# Editing a nanobody against a Flavobacteriales PsbP C-terminal domain-containing protein

The target is a PsbP C-terminal domain-containing protein from Flavobacteriales, possibly a single domain of it.

Target sequence: MKIKLTTLLLLFISTTLCAQEDWQTFEKDNYSINFPADWVYSDYKPKPTVAFMLYSPEASQKEDLYRESINLTIEELSSADYTLDQYTELVLDQVKKKIPAAKMITALPVSIGDIDAANIVWSADFGNGTVLQFNQLFAIKDRIAYVLTFTSTEAEYNEYIEDVTKTLNSFKFTK

Starting nanobody, numbered sequentially along the chain: DVQLVESGGGLVQPGGSLRLSCAASESISGFRFLAWYRQGPGEQRELVAVILRSGYTTYADSVKGRFTISRDNAKNMVYLLMSNLRPEDTAVYYCNRGASRPWGQGTQVTVSS

This is the structural model for those sequences.
């Protein structure tokens, strides 16, 4: 048999096996999260509170220069135990004050296991002609705020949201 | 813990209306979320409506335009006004300040001809 036919068979088999690869898992001392096999984990910390970054595949980028990301921020709360209601109010008030163009799209109560959490989706035009859209999942555990944030352009948001939703919903506390 | 007690359920014909009530044992004025959920026979509990402290509301697509959530902070009450009821609205209805425990006993709504 000619090399072309053998190579074609191997490529079909390899492609099929690669298409069935499982999602990746990141695990830390007290939490874990699953994300798609073709997303890229980074421990780059643009701010001290950022625990990690997940970036969309480079092959998915279009002419816009924005690369979609999910980050986790972890922040110890400096005062007495905030309730989720108090923390959610602070987050929403700060967005309204600092980003007048912000528009809240949804805000829903959700849970992470037995812990109450909040899911907030909002968008904003930051004045450069690109509208960004954010999907945030956050909870307070042991006086620590955990905030997952998906960021994309508004135009690209729906392309990613199915996998992003699975990623956010996979977040769990392990102790 | 805050106790939330549902009432106002009953048997109603298709196209009919009911108003559900939820009485809180403590002040609800600081609650960011207040919500109604329902659980039909053999189904998982699902979110029906949410009202924020600001008054902003969100509804499940299946009830949008037919149901209205409201809150009365002075009376510590949450309401669900249900109109144009359908057989698929038959469920036990629960109110909650979040998405997790504790849950009340709920109130049964049955839509049947």
């Amino acid at each position: 048999m000619k090399i072309k036919l053998t190579t074609l068979l191997l490529l079909f088999i390899s492609t099929t096996l690669c298409a069935q690869e499982d999602w990746q898992t990141f695990e830390k001392d007290n939490y874990s999260i699953n994300f798609p096999a073709d997303w890229v984990y980074s421990d780059y910390k643009p701010k001290p509170t950022v625990a990690f970054m997940l970036y969309s595949p480079e092959a998915s980028q279009k002419e816009d220069l924005y690369r979609e990301s999910i980050n986790l921020t972890i922040e110890e709360l400096s005062s007495a135990d905030y309730t989720l209601d108090q923390y959610t109010e602070l987050v929403l008030d700060q967005v309204k004050k600092k980003i007048p163009a912000a528009k809240m799209i949804t805000a829903l109560p959700v849970s992470i296991g037995d812990i109450d959490a909040a899911n907030i989706v909002w968008s904003a035009d930051f004045g450069n002609g690109t509208v960004l859209q954010f999907n945030q999942l956050f909870a307070i555990k042991d006086r620590i705020a955990y905030v997952l944030t998906f960021t994309s352009t508004e135009a690209e948001y729906n392309e990613y949201i199915e996998d992003v939703t699975k990623t956010l919903n996979s977040f769990k506390f392990t102790k | 813990d805050v106790q939330l007690v549902e009432s106002g359920g009953g048997l109603v014909q298709p196209g009919g209306s009911l108003r559900l009530s939820c009485a809180a044992s403590e002040s609800i004025s600081g609650f960011r979320f207040l919500a109604w959920y329902r659980q039909g026979p053999g189904e998982q509990r699902e979110l029906v409506a949410v009202i924020l402290r600001s008054g902003y509301t969100t509804y499940a697509d299946s009830v949008k335009g037919r149901f209205t959530i409201s809150r009365d902070n002075a009376k510590n009450m949450v309401y669900l006004l249900m109109s144009n009821l359908r057989p698929e609205d038959t469920a036990v209805y629960y109110c909650n300040r979040g998405a997790s425990r504790p849950w009340g006993q709920g109130t049964q709504v049955t839509v049947s001809s």

Nothing here was measured: every structure and every effect on binding is a computed prediction.

## Glycine 30 to histidine

Changing binder glycine 30 to histidine left the modelled interaction essentially unchanged. Gly30, in CDR1, only grazed target Asp85, and the much larger His30 did no more. The starting design remained the running best.

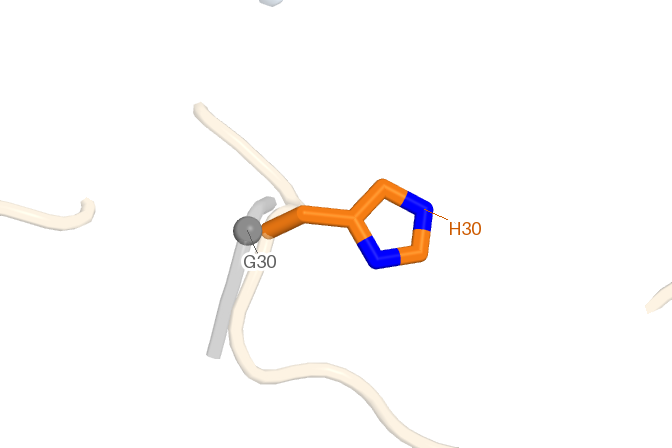
Glycine 30 to histidine, with the old side chain in gray and the new one in orange; target residues are blue in close-ups, but none is near enough to appear here. Only one of the repeated predictions is pictured each time, with dashes for its possible hydrogen bonds; the text goes by what most predictions agree on, which may be fewer bonds.

## Leucine 52 to isoleucine and tyrosine 56 to phenylalanine

With these CDR2 edits, the mutant came out ahead in the prediction. Binder Ile52 rested against target Met104 and Ala107, as leucine had. Tyr56 had touched Met104 and hydrogen-bonded to the backbone of target Ile105. Phe56 gave up that bond but lay along the strand from Met104 through Ala107, while binder Thr58 gained a hydrogen bond to the Ala107 backbone.

Broader coverage of the strand may have outweighed the lost bond, though neither edit was tested alone. Both were carried forward.

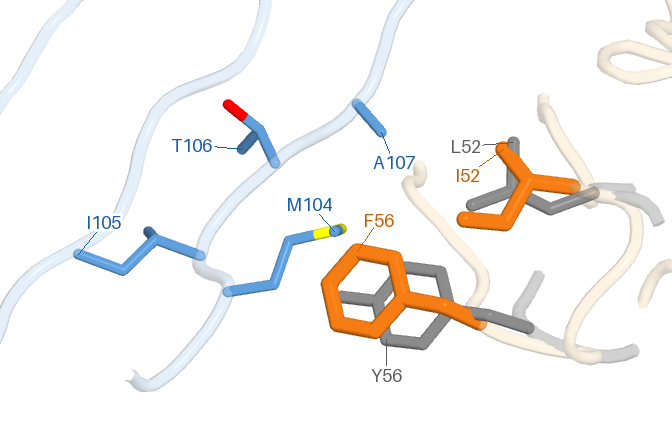
Leucine 52 to isoleucine and tyrosine 56 to phenylalanine, beside target Met104, Ile105, Thr106 and Ala107.

## Phenylalanine 33 to leucine

The modelled interaction became far weaker when binder phenylalanine 33 was changed to leucine. This CDR1 ring had sat against a nonpolar patch formed by target Ala107, Leu108, Pro109 and Ala118. With leucine, the nanobody could not be placed reliably at all. Leucine is also hydrophobic, so the ring's size and flat shape probably mattered. Phe33 stayed.

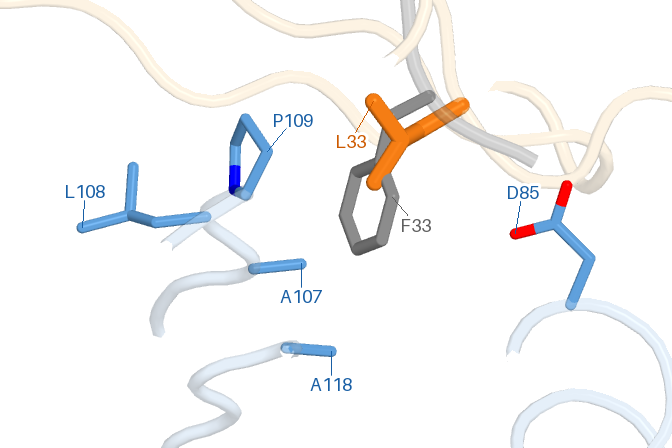
Phenylalanine 33 to leucine, with target Asp85, Ala107, Leu108, Pro109 and Ala118.

## Arginine 53 to lysine

This CDR2 mutant finished level with the running best in the prediction. Binder Arg53 had formed a salt bridge with target Glu89, whereas Lys53 hardly reached it. That suggested the bridge contributed little, as is common when water competes for both charges. Arginine was retained.

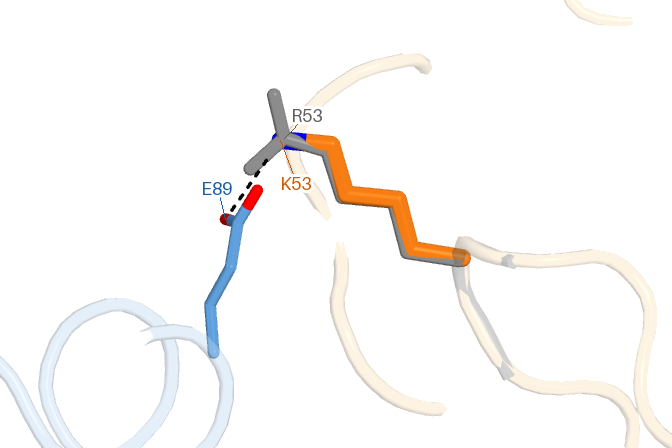
Arginine 53 to lysine near target Glu89, with the old binder overlaid on the new pose.

## Serine 100 to arginine

Replacing binder serine 100 with arginine strengthened the modelled interaction. In CDR3, serine had hydrogen-bonded to target Asp116. Arg100 formed a salt bridge with that residue, lay against Ser111 and Asp114, and hydrogen-bonded to the Asp114 backbone. A long, positively charged hydrogen-bond donor plausibly suited this acidic stretch. The mutant became the running best.

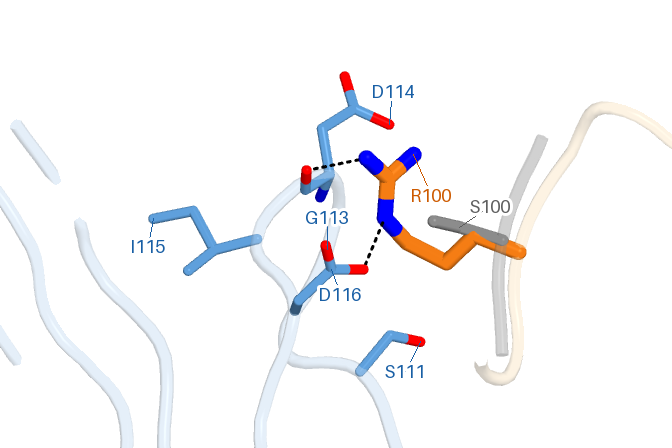
Serine 100 to arginine, with target Ser111, Gly113, Asp114, Ile115 and Asp116.

## Serine 29 to alanine

The prediction hardly moved when binder serine 29 became alanine. Neither side chain at this CDR1 position made lasting contact with the target, so the hydroxyl apparently had no role at the interface. The edit was not kept.

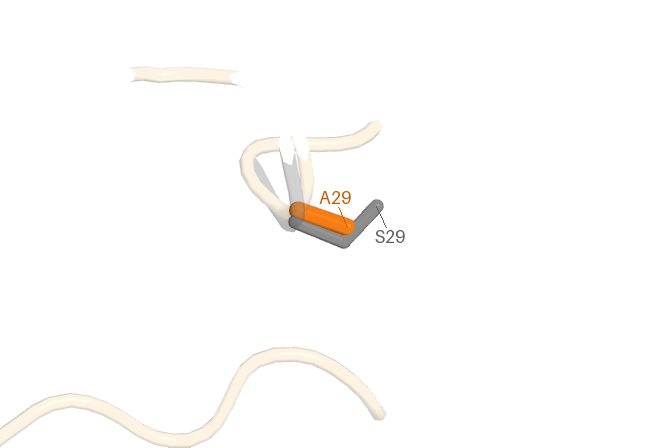
Serine 29 to alanine, with the old binder overlaid on the new pose and no target residue close enough to draw.

## Arginine 100 to glycine

With glycine in place of binder arginine 100, the mutant came out far behind in the prediction. The position lost its hold on target Ser111, Asp114 and Asp116, and neighbouring binder Ala99 came away from Pro109 and Val110.

New contacts did not compensate, although binder Arg101 bridged to Asp116, Arg32 hydrogen-bonded to Asp85 through the backbone, and Arg53 leaned on Glu89. Removing the side chain and adding backbone flexibility may have unsettled CDR3. Arg100 stayed.

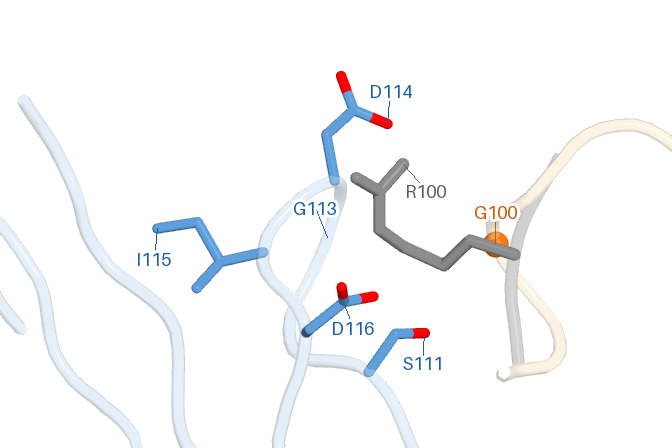
Arginine 100 to glycine, beside target Ser111, Asp114 and Asp116.

## Arginine 53 to histidine

Histidine at binder position 53 made no appreciable difference to the modelled interaction. Arg53 only brushed target Glu89 in the running best at this stage, and His53 had no persistent partner. Elsewhere, binder Arg32 gained a backbone hydrogen bond with Asp85, and Phe33 reached Thr88. As with lysine, position 53 looked peripheral, and the running best stood.

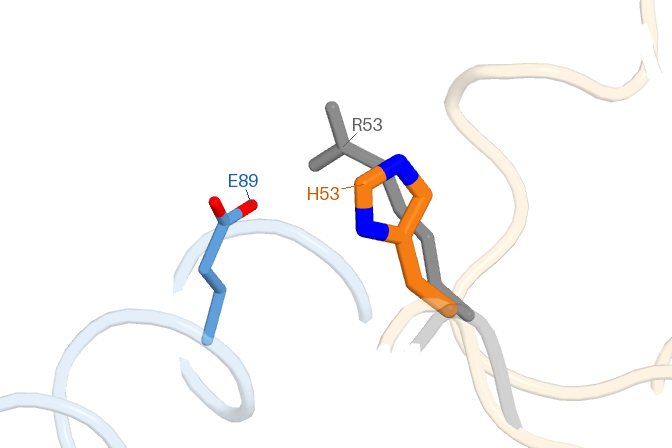
Arginine 53 to histidine, near target Glu89.

## Arginine 32 to leucine

The modelled interaction grew much stronger when binder arginine 32 became leucine. Arg32, in CDR1, had lain across Asp85, Thr88 and Glu89 on a target helix, forming a salt bridge with Glu89. Leu32 lost the Glu89 contact, stayed against Asp85 and Thr88, and added a backbone hydrogen bond with Asp85.

A nonpolar side chain may settle against this helix more readily than arginine, which is costly to strip of water and hold still. The backbone bond was unlikely to be the whole explanation, since it had also appeared in earlier mutants that brought no gain. Leu32 joined the running best.

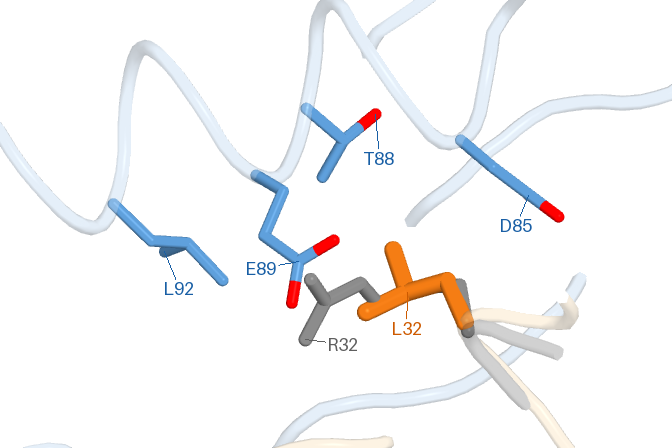
Arginine 32 to leucine, against target Asp85, Thr88, Glu89 and Leu92.

## Alanine 35 to leucine and phenylalanine 56 to leucine

Together, these edits put the mutant behind in the prediction. Binder Leu35, in CDR1, pressed against target Pro109, which alanine had only skimmed. Leu56 still covered Met104 through Thr106 but no longer reached Ala107.

Binder Val50 gained contact with Leu108 and Arg100 lay closer against Asp116. However, Leu32 lost its backbone bond with Asp85, Phe33 left Ala118, and Ile52 left Met104. Either added bulk at 35 or the missing ring at 56 could have shifted the fit. Neither edit was kept.

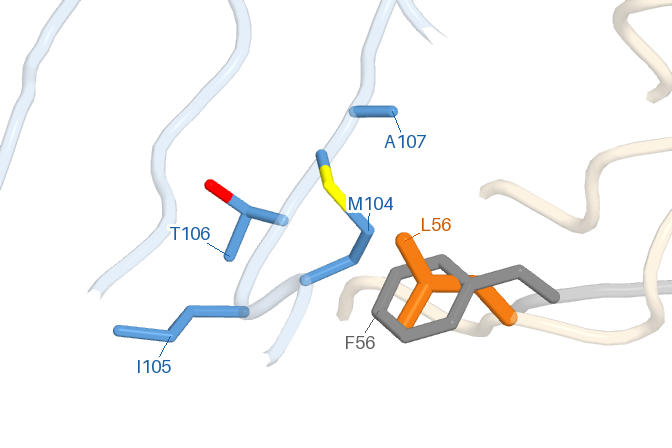
Phenylalanine 56 to leucine, along target Met104, Ile105, Thr106 and Ala107.

## Arginine 97 to lysine

This CDR3 edit left the predicted interaction about where it was. Binder Arg97 had formed a salt bridge with target Asp85, while the shorter Lys97 found no stable contact. That bridge therefore seemed dispensable, but with nothing gained, arginine remained.

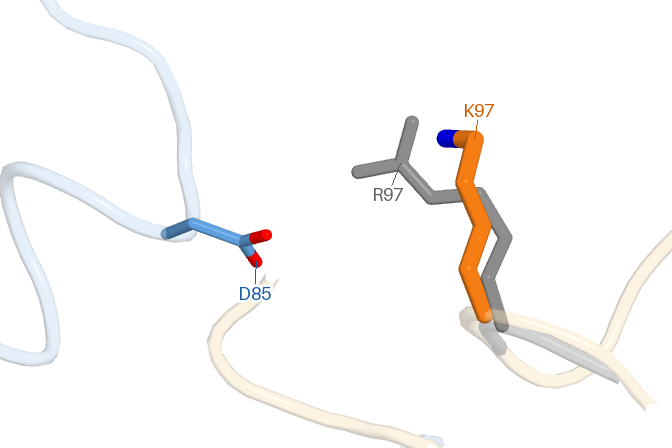
Arginine 97 to lysine, near target Asp85.

## Valine 50 to tryptophan

Tryptophan in place of binder valine 50 sharply weakened the modelled interaction. Val50, in CDR2, had rested on target Pro109. Trp50 touched Leu108 as well and hydrogen-bonded to the Ala107 backbone, and Arg100 gained closer contact with Asp116.

Meanwhile, binder Thr58 lost both its own bond to Ala107 and its contact with Thr106, and Ile52 lost Met104. The large ring probably pushed its neighbours off the strand, costing more than it added. Valine was retained.

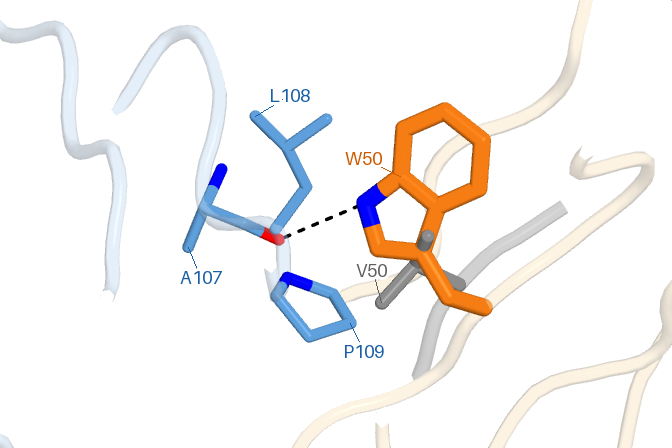
Valine 50 to tryptophan, with target Ala107, Leu108 and Pro109.

## Leucine 32 to phenylalanine and arginine 100 to serine

The prediction put this mutant roughly even with the running best. Binder Phe32 kept leucine's contacts and extended to target Glu89 and Leu92. Ser100 lost Ser111 and the salt bridge, but hydrogen-bonded to both Asp114 and Asp116.

Binder Arg101 took up a bridge to Asp116, Ala99 gained a backbone bond there, and Arg53 leaned on Glu89, while Phe56 lost Ala107 and Ala99 lost Pro109. Since arginine had earlier come out ahead of serine, a gain at 32 might have offset a loss at 100, but the pairing left that unresolved. Neither edit was carried forward.

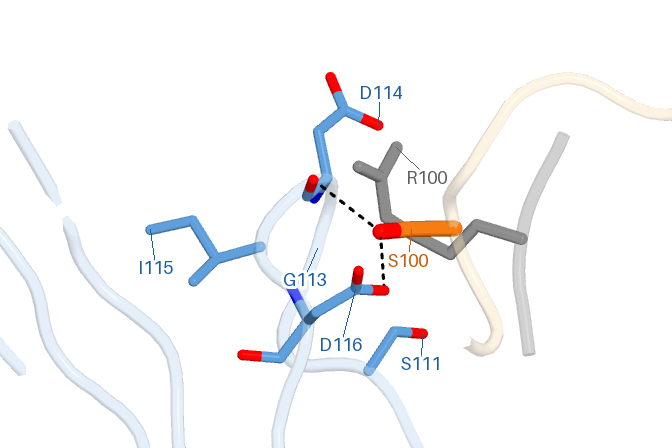
Arginine 100 to serine, beside target Ser111, Asp114 and Asp116.

## Arginine 53 to lysine and glycine 98 to arginine

The modelled interaction was no stronger or weaker to any real extent after these edits. This time binder Lys53 preserved the salt bridge with target Glu89. In CDR3, Gly98 had scarcely touched Pro109, whereas Arg98 bridged to Asp85 and Asp116. Arg100, however, lost contact with Ser111. The contacts did not make clear why the extra bridges brought no benefit, and the running best was unchanged.

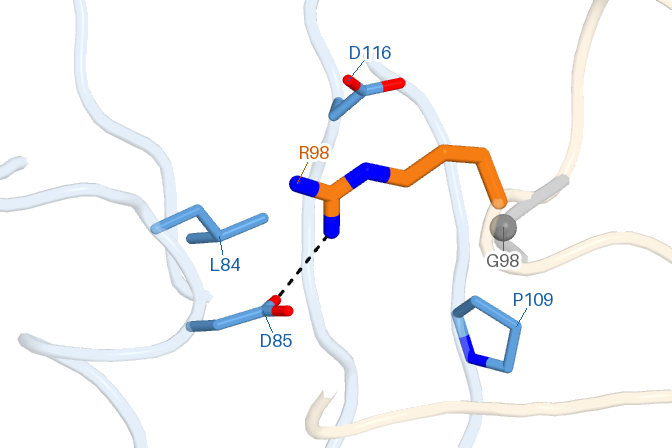
Glycine 98 to arginine, with target Leu84, Asp85, Pro109 and Asp116.

## Leucine 32 to isoleucine and isoleucine 52 to leucine

Swapping these isomers gave about the same predicted result as the running best. Binder Ile32 still met target Asp85 and Thr88, though without the backbone hydrogen bond. Leu52 kept Ala107 but lost Met104, and Phe33 gained Thr88. Exact branching seemed to matter little, at least in this combination, and neither edit was kept.

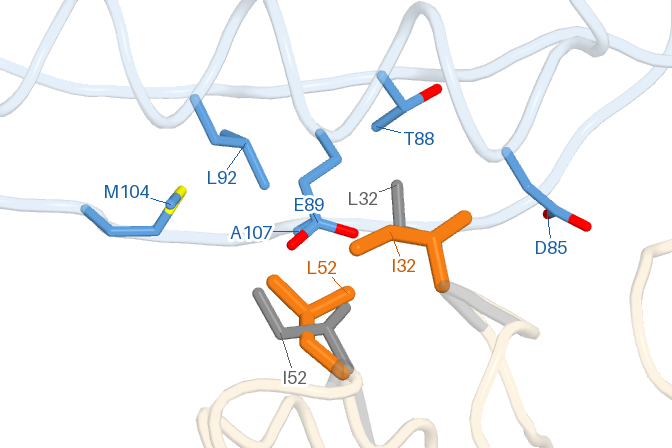
Leucine 32 to isoleucine and isoleucine 52 to leucine, with target Asp85, Thr88, Met104 and Ala107 and the old binder overlaid on the new pose.

## The overall best design

The best design combined arginine 32 to leucine, leucine 52 to isoleucine, tyrosine 56 to phenylalanine and serine 100 to arginine. It came out far ahead of the start in the prediction, with a confidently modelled interface.

Final sequence: DVQLVESGGGLVQPGGSLRLSCAASESISGFLFLAWYRQGPGEQRELVAVIIRSGFTTYADSVKGRFTISRDNAKNMVYLLMSNLRPEDTAVYYCNRGARRPWGQGTQVTVSS

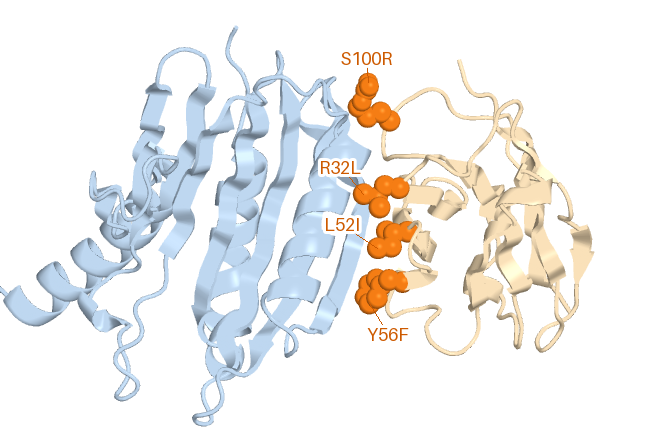
The final complex, with the target in pale blue, the binder in pale orange and the side chains that differ from the start as orange spheres.

## What this target wants from a binder

The predictions favor a close, largely nonpolar fit along the target strand from Met104 to Val110. Binder Phe33 appears central, covering Ala107 through Pro109 and Ala118. Beside it, the favored arrangement has a compact valine at 50, isoleucine or leucine at 52, phenylalanine at 56, and Thr58 free to hydrogen-bond to the Ala107 backbone.

Against the helix at target Asp85 and Thr88, the predictions favor a hydrophobic residue at binder position 32, with leucine the best supported. Near target Asp114 and Asp116, they favor a hydrogen-bonding side chain at binder position 100, preferably arginine.

They argue against leucine at 33, tryptophan at 50, glycine at 100, and leucines at 35 and 56 together. Salt bridges alone were a poor guide: those from binder positions 53 and 97 could be lost with little predicted effect, and giving up the one from 32 came with a large predicted gain.